Researcher: A loop phenylalanine, ringed by binder side chains, marks this site on a response regulatory domain-containing protein from Sporocytophaga. The binder is a 90-residue minibinder.

Target: MNRLILLENSKTSFGSLHRELEERGFLEFRVYNLMKDFINESFQKKEDLYLVVIDSLVADFSMQTLQHLKEKFPDDYLLLVHNIDDRQQQKIAERVGVNNSIIKSSNTADQIKKIFTSLGQKV

Starting design: SILEEKIAYADSLVEKAVDKVKDMKKEGKPPYDIVYYLVDLMEVIAHMLPKQRKYFNKKILKLAYKALELMPPKERKRTLKKLNEFLREQ

Modelled complex:
């Protein structure tokens, strides 16, 4: 696992995953404020595998967009980070077949770091 | 109507938040975790009901300010700064 991608709202607001990762000294990631921008930019025939973290509040989040992401990047690790409406988000995650989903909390950045490190060790 | 259903749902989320905060305190969660949860709730409601967000923010902030009072002074000041930035950006 070579790259960390964050699909989240851009502003420096409370609960910004990129800010929380930076506060913990983790600086090697790319942020997209629209899922479609990542989907359209990434062509790859590249050897790299991505950990793609999707905040369910990102502006163009939908089951359809998430399905498109999974279909285009079937080998990448998709982590859905969702909010307090767990049942609805869990159904979306199950239908799409994302690799993992977690409920957003103050520990989410630490969880992302652990997942990224663990996936990088599996060569 | 769809709007009325969203408002009723937001009301239920705020009611659940009161109990959730009580549970987090019982579990010994840091006050920062309580504020984090409440900000996340404000984000969810603002996404769902952007025009009504200030009404719901007013209710949720009462809980957030009480949680801030539980923090050491330096942490409280830093967290309040983050909270005010969030509110300004909304």
């Amino acid at each position: 696992m070579n790259r960390l991608i964050l699909l989240e709202n851009s502003k420096t607001s409370f609960g910004s995953l990129h800010r929380e990762l930076e506060e913990r000294g983790f600086l090697e990631f790319r942020v997209y404020n629209l899922m479609k921008d990542f989907i359209n930019e990434s062509f790859q025939k590249k050897e790299d595998l991505y950990l793609v973290v999707i905040d369910s509040l990102v502006a163009d989040f939908s089951m359809q967009t998430l399905q498109h992401l999974k279909e285009k990047f079937p080998d990448d690790y998709l982590l859905l980070v969702h909010n307090i409406d767990d049942r609805q988000q869990q159904k979306i995650a199950e239908r799409v077949g994302v690799n993992n989903s977690i409920i957003k909390s103050s520990n989410t950045a630490d969880q992302i770091k652990k997942i990224f490190t663990s996936l990088g060790q599996k060569v | 109507s769809i709007l009325e259903e969203k408002i009723a749902y937001a009301d239920s989320l705020v009611e659940k938040a009161v109990d959730k905060v009580k549970d987090m305190k019982k579990e010994g969660k840091p006050p920062y975790d309580i504020v984090y949860y409440l900000v996340d709730l404000m984000e969810v409601i603002a996404h769902m009901l952007p025009k009504q967000r200030k009404y719901f923010n007013k209710k949720i902030l009462k809980l957030a300010y009480k949680a801030l009072e539980l923090m050491p002074p330096k942490e409280r000041k830093r967290t309040l700064k983050k909270l005010n930035e969030f509110l300004r950006e909304q």

How do they fit together?

Modeller: All structures and binding changes here are computed predictions, not observations. That phenylalanine, target F14, lies against binder helices 2 and 4. Helix 2 also reaches the target loops carrying N83, I84 and K104 to S106.

Researcher: How does the first trial, D33A, change affinity?

Modeller: It is predicted to lower it sharply. Binder D33, on helix 2, hydrogen-bonds to target S106. Alanine cannot, which may be why the variant has no reliable placement. The starting design remains the current lead.

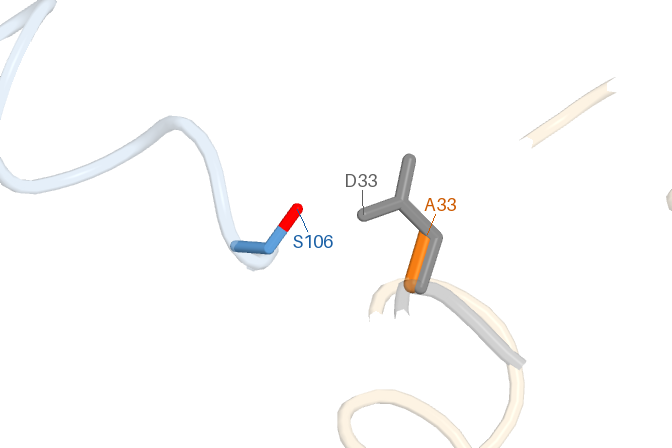
D33A is overlaid on the earlier pose near target S106, with the old side chain gray, the new one orange and the target blue. Each close-up shows one of several predicted models, with close polar atoms joined by dashes; only those that persist from model to model count as bonds in the text.

Researcher: Should I prioritize E85P?

Modeller: No, predicted binding falls. Binder E85 only grazes target T12 and R19, and proline grazes S13. Proline may distort helix 4, since binder F86 loses target F14 and binder E89 loses its hydrogen bond to the S13 backbone.

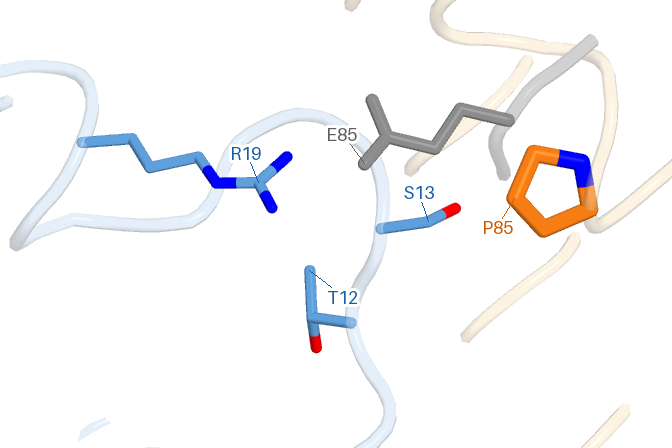
E85P is shown with target T12, S13 and R19.

Researcher: What does D33E+V35I do to the strength of the complex?

Modeller: It weakens the modelled complex. The longer glutamate loses the hydrogen bond to target S106, while isoleucine keeps valine's contact with target F14. A new salt bridge from binder K16 to target D85 does not compensate. This trial cannot separate the two substitutions.

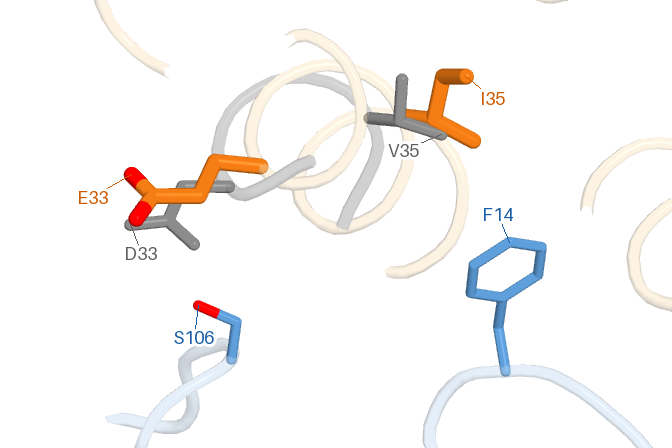
D33E+V35I is shown with target F14 and S106.

Researcher: Does D40Q strengthen or weaken the complex?

Modeller: It is predicted to strengthen it, and joins the current lead. On helix 2, glutamine keeps aspartate's hydrogen bond to target N83 but rests against target K104 instead of N83. A longer, neutral side chain may span those loops better.

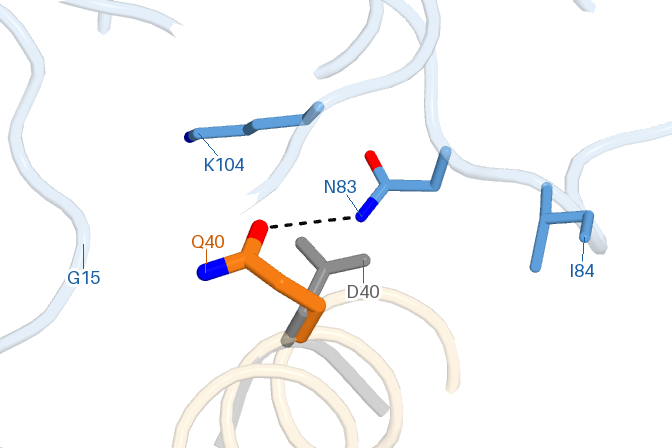
D40Q is shown with target G15, N83, I84 and K104.

Researcher: What would you expect from Y9K+E43K?

Modeller: Expect stronger binding, so both are carried forward. On helix 1, Y9 has no lasting target contact, whereas K9 forms a salt bridge with target D86. On helix 2, E43 skims target L57 and K104, whereas K43 hydrogen-bonds to the target's F14 backbone, despite K104's positive charge nearby. Either substitution could be responsible.

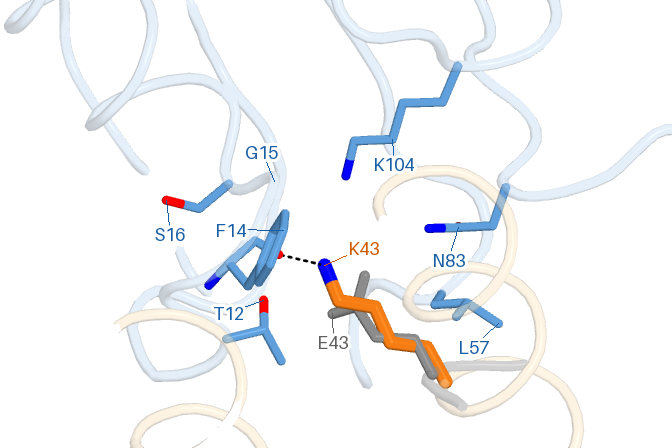
E43K is shown with target F14, L57, K104 and their neighbours.

Researcher: E85Y: good idea or bad idea for binding?

Modeller: Neither, as predicted binding holds steady. In the current lead, binder E85 forms a salt bridge with target R19. Tyrosine gives that up and only brushes target S13, suggesting the bridge adds little overall. E85 stays.

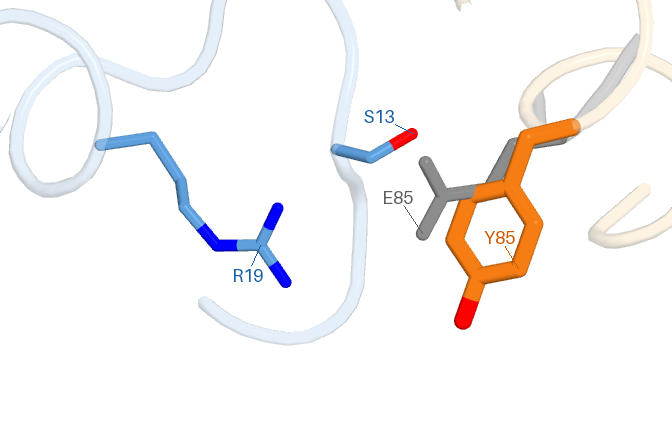
E85Y is shown with target S13 and R19.

Researcher: How does Y32F change affinity?

Modeller: Computed affinity is about the same, so Y32 stays. Both rings lie against target F14 and S106, so this helix 2 tyrosine's hydroxyl seems dispensable. Binder K43 gains a hydrogen bond to the target's G15 backbone without evident benefit.

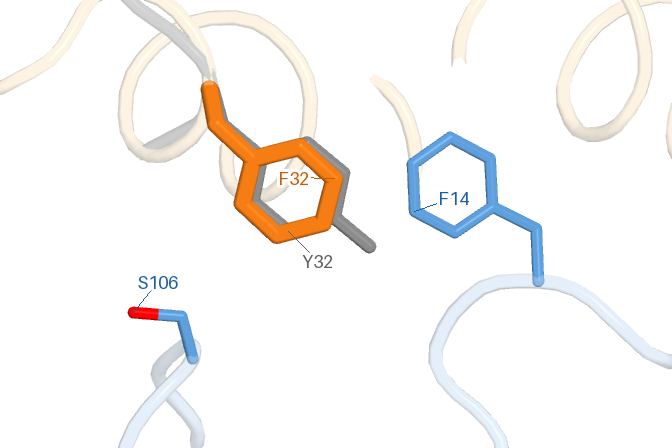
Y32F is shown with target F14 and S106.

Researcher: Should I prioritize Y36E?

Modeller: No, predicted binding falls steeply. From helix 2, Y36 touches target G15, E20 and K104 to S106, and hydrogen-bonds to the S105 backbone. The glutamate variant cannot be placed with confidence, plausibly because it removes the broad ring and brings negative charge near E20.

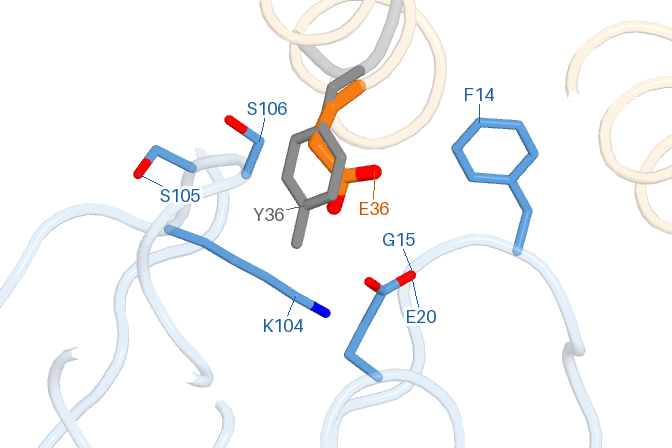
Y36E is shown with target G15, E20 and K104 to S106.

Researcher: What does K82S do to the strength of the complex?

Modeller: Nothing notable is predicted, so K82 stays. Lysine and serine both touch target F14 from helix 4, so a long side chain appears unnecessary there.

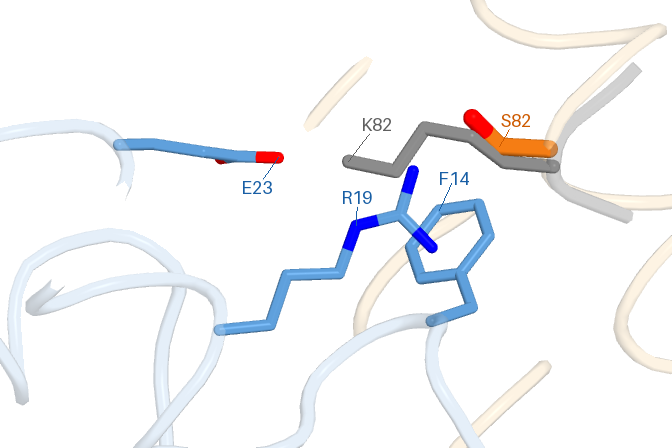
K82S is shown with target F14, R19 and E23.

Researcher: Does E89K strengthen or weaken the complex?

Modeller: Neither, by prediction, and it is not adopted. At the end of helix 4, E89 lies against target S13 and hydrogen-bonds to its backbone and side chain. Lysine makes no persistent contact. Such bonds may be worth little where water can replace them.

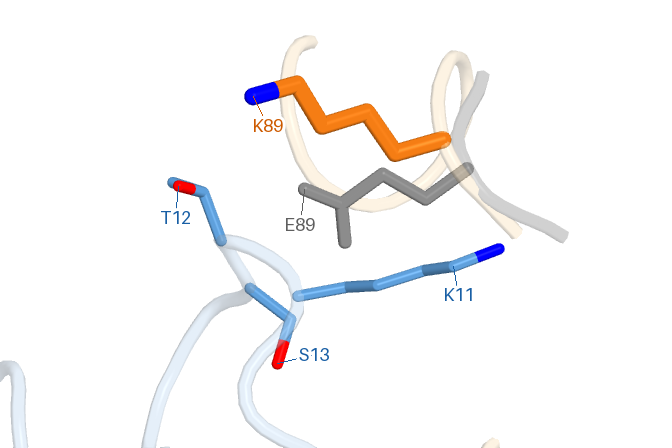
E89K is shown with target K11, T12 and S13.

Researcher: What would you expect from E89D?

Modeller: Expect roughly unchanged binding, so E89 stays. The shorter aspartate also loses the bonds to target S13 and just reaches target K11, again suggesting those bonds are optional.

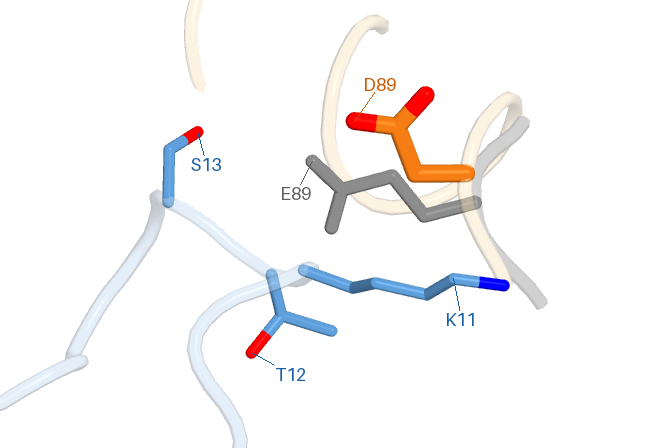
E89D is shown with target K11, T12 and S13.

Researcher: K9E: good idea or bad idea?

Modeller: Neither, really. Modelled binding holds steady and K9 stays. The salt bridge to target D86 gives way to two neighbouring negative charges at no clear cost, which hints that E43K drove the earlier gain.

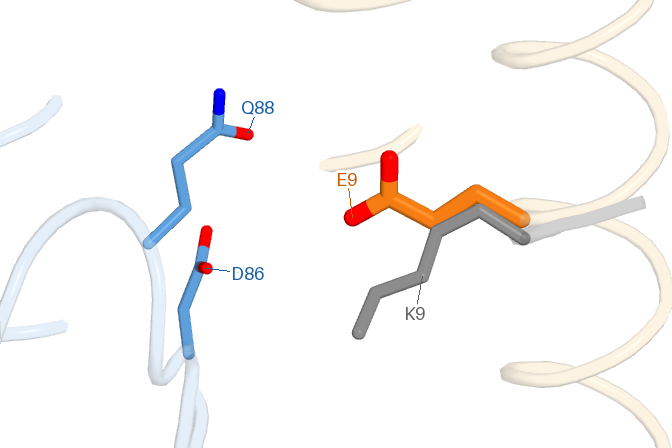
K9E is shown with target D86 and Q88.

Researcher: How does E85K change affinity?

Modeller: It raises predicted affinity and enters the current lead. Lysine loses the salt bridge to target R19 and only brushes S13, while elsewhere binder Y37 settles against target I84. Tyrosine made the same local trade without a gain, so the contacts at position 85 do not explain this.

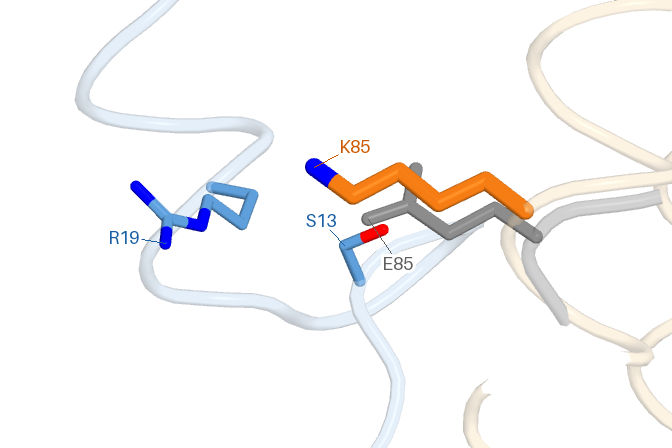
E85K is shown with target S13 and R19.

Researcher: Should I prioritize K82R?

Modeller: There is no particular reason to, as predicted binding is unchanged. Binder K82 now touches target F14 and forms a salt bridge with target E23. Arginine, also long and positive, does the same, and K82 stays.

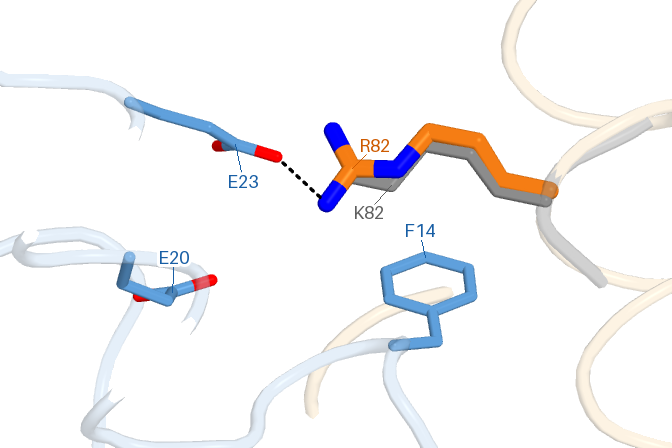
K82R is shown with target F14, E20 and E23.

Researcher: What does D33E+K82R do to the strength of the complex?

Modeller: Nothing notable in the prediction, so the current lead stands. Arginine again preserves lysine's contacts. This time binder E33 lies against target S106 and hydrogen-bonds to its side chain and backbone. Glutamate seems acceptable when that link survives, unlike in D33E+V35I.

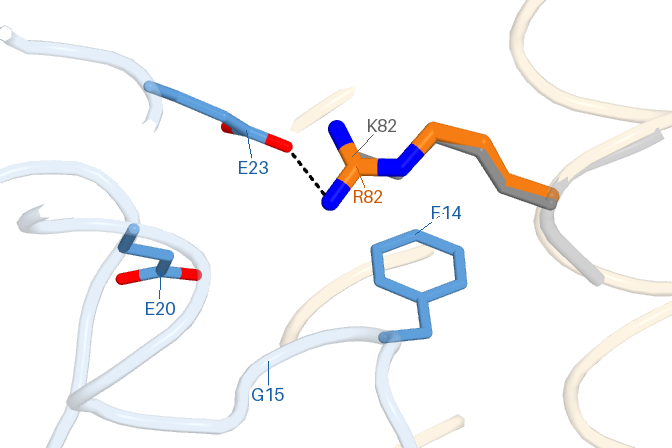
K82R is shown with target F14, G15, E20 and E23.

Researcher: Does K43A strengthen or weaken the complex?

Modeller: It is predicted to weaken it, so K43 stays. Alanine loses the hydrogen bond to the target's F14 backbone and scarcely reaches L57. Binder F86 also leaves target T12, though binder K85 gains contact with target S13. Lysine's reach and hydrogen bond apparently outweigh any repulsion from target K104.

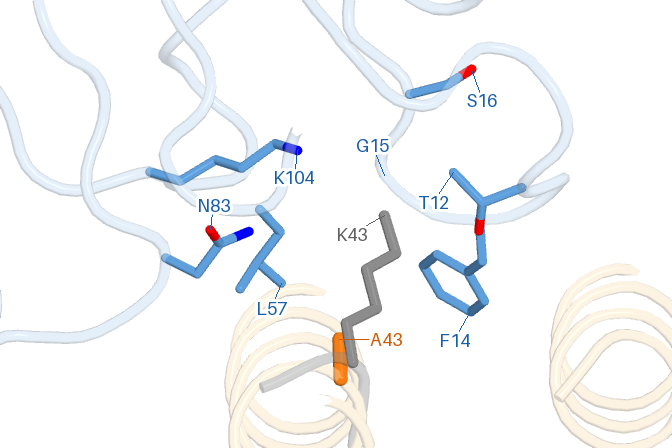
K43A is shown with target T12, F14, L57, K104 and their neighbours.

Researcher: What would you expect from Y36K?

Modeller: Expect much weaker binding, so Y36 stays. Lysine touches target F14 and forms a salt bridge with E20, but nears the target's positive R24 and abandons the K104 to S106 loop. Binder Y32 loses target S106, and binder Y37 and L41 lose target I84. With either charge faring badly, the missing tyrosine is the likely cause.

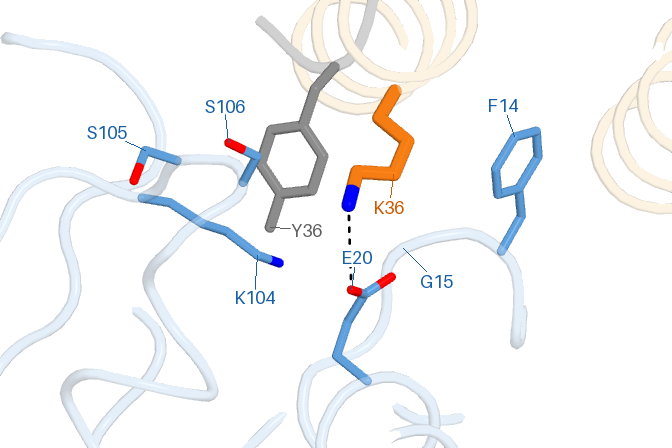
Y36K is shown with target F14, E20 and K104 to S106.

Researcher: L41I+F86W: good idea or bad idea?

Modeller: Bad idea, as predicted binding drops sharply. On helix 2, isoleucine keeps leucine's contact with target I84, but binder Y37 loses its own. On helix 4, tryptophan keeps target F14 but loses T12, while binder K85 gains target S13. Altered branching or added bulk may disturb the fit, but neither substitution is isolated.

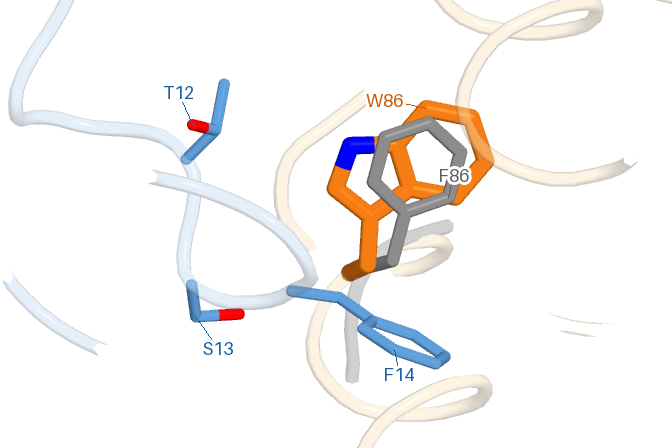
F86W is shown with target T12, S13 and F14.

Researcher: Which design is best overall?

Modeller: The one carrying Y9K+D40Q+E43K+E85K. It is predicted to bind far better than the start, with a confidently modelled interface.

Final design: SILEEKIAKADSLVEKAVDKVKDMKKEGKPPYDIVYYLVQLMKVIAHMLPKQRKYFNKKILKLAYKALELMPPKERKRTLKKLNKFLREQ

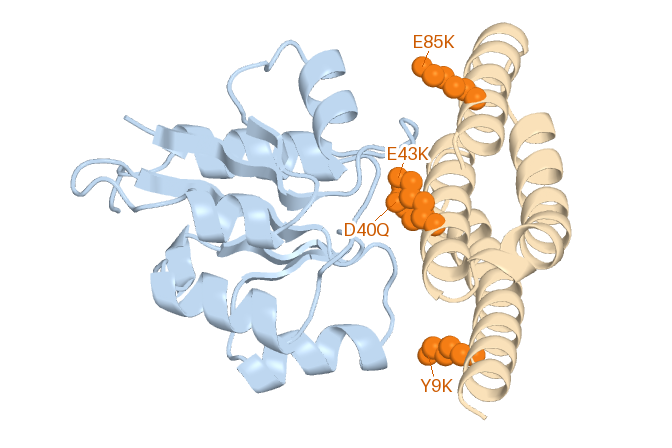
The final complex shows the target in pale blue and the binder in pale orange, with the side chains of Y9K+D40Q+E43K+E85K as orange spheres.

Researcher: What does this target want from a binder?

Modeller: The predictions favor an interface carried by helix 2: tyrosine at 36 against the target's K104 to S106 loop, a hydrogen-bond acceptor at 33 for target S106, glutamine at 40 between target N83 and K104, and lysine at 43 reaching the target's F14 backbone. Binder Y32, V35, V39, T79 and F86 give F14 a largely nonpolar surround, while binder L13, Y37, L41 and V44 cover target I84. Lysine is favored at 85 for unclear reasons, and binder positions 9, 32, 82 and 89 tolerate the substitutions tried.

The predictions argue against charge at 36, alanine at 33 or 43, proline at 85, and the pairs D33E+V35I and L41I+F86W. A salt bridge gained or lost is, by itself, a poor guide on this target.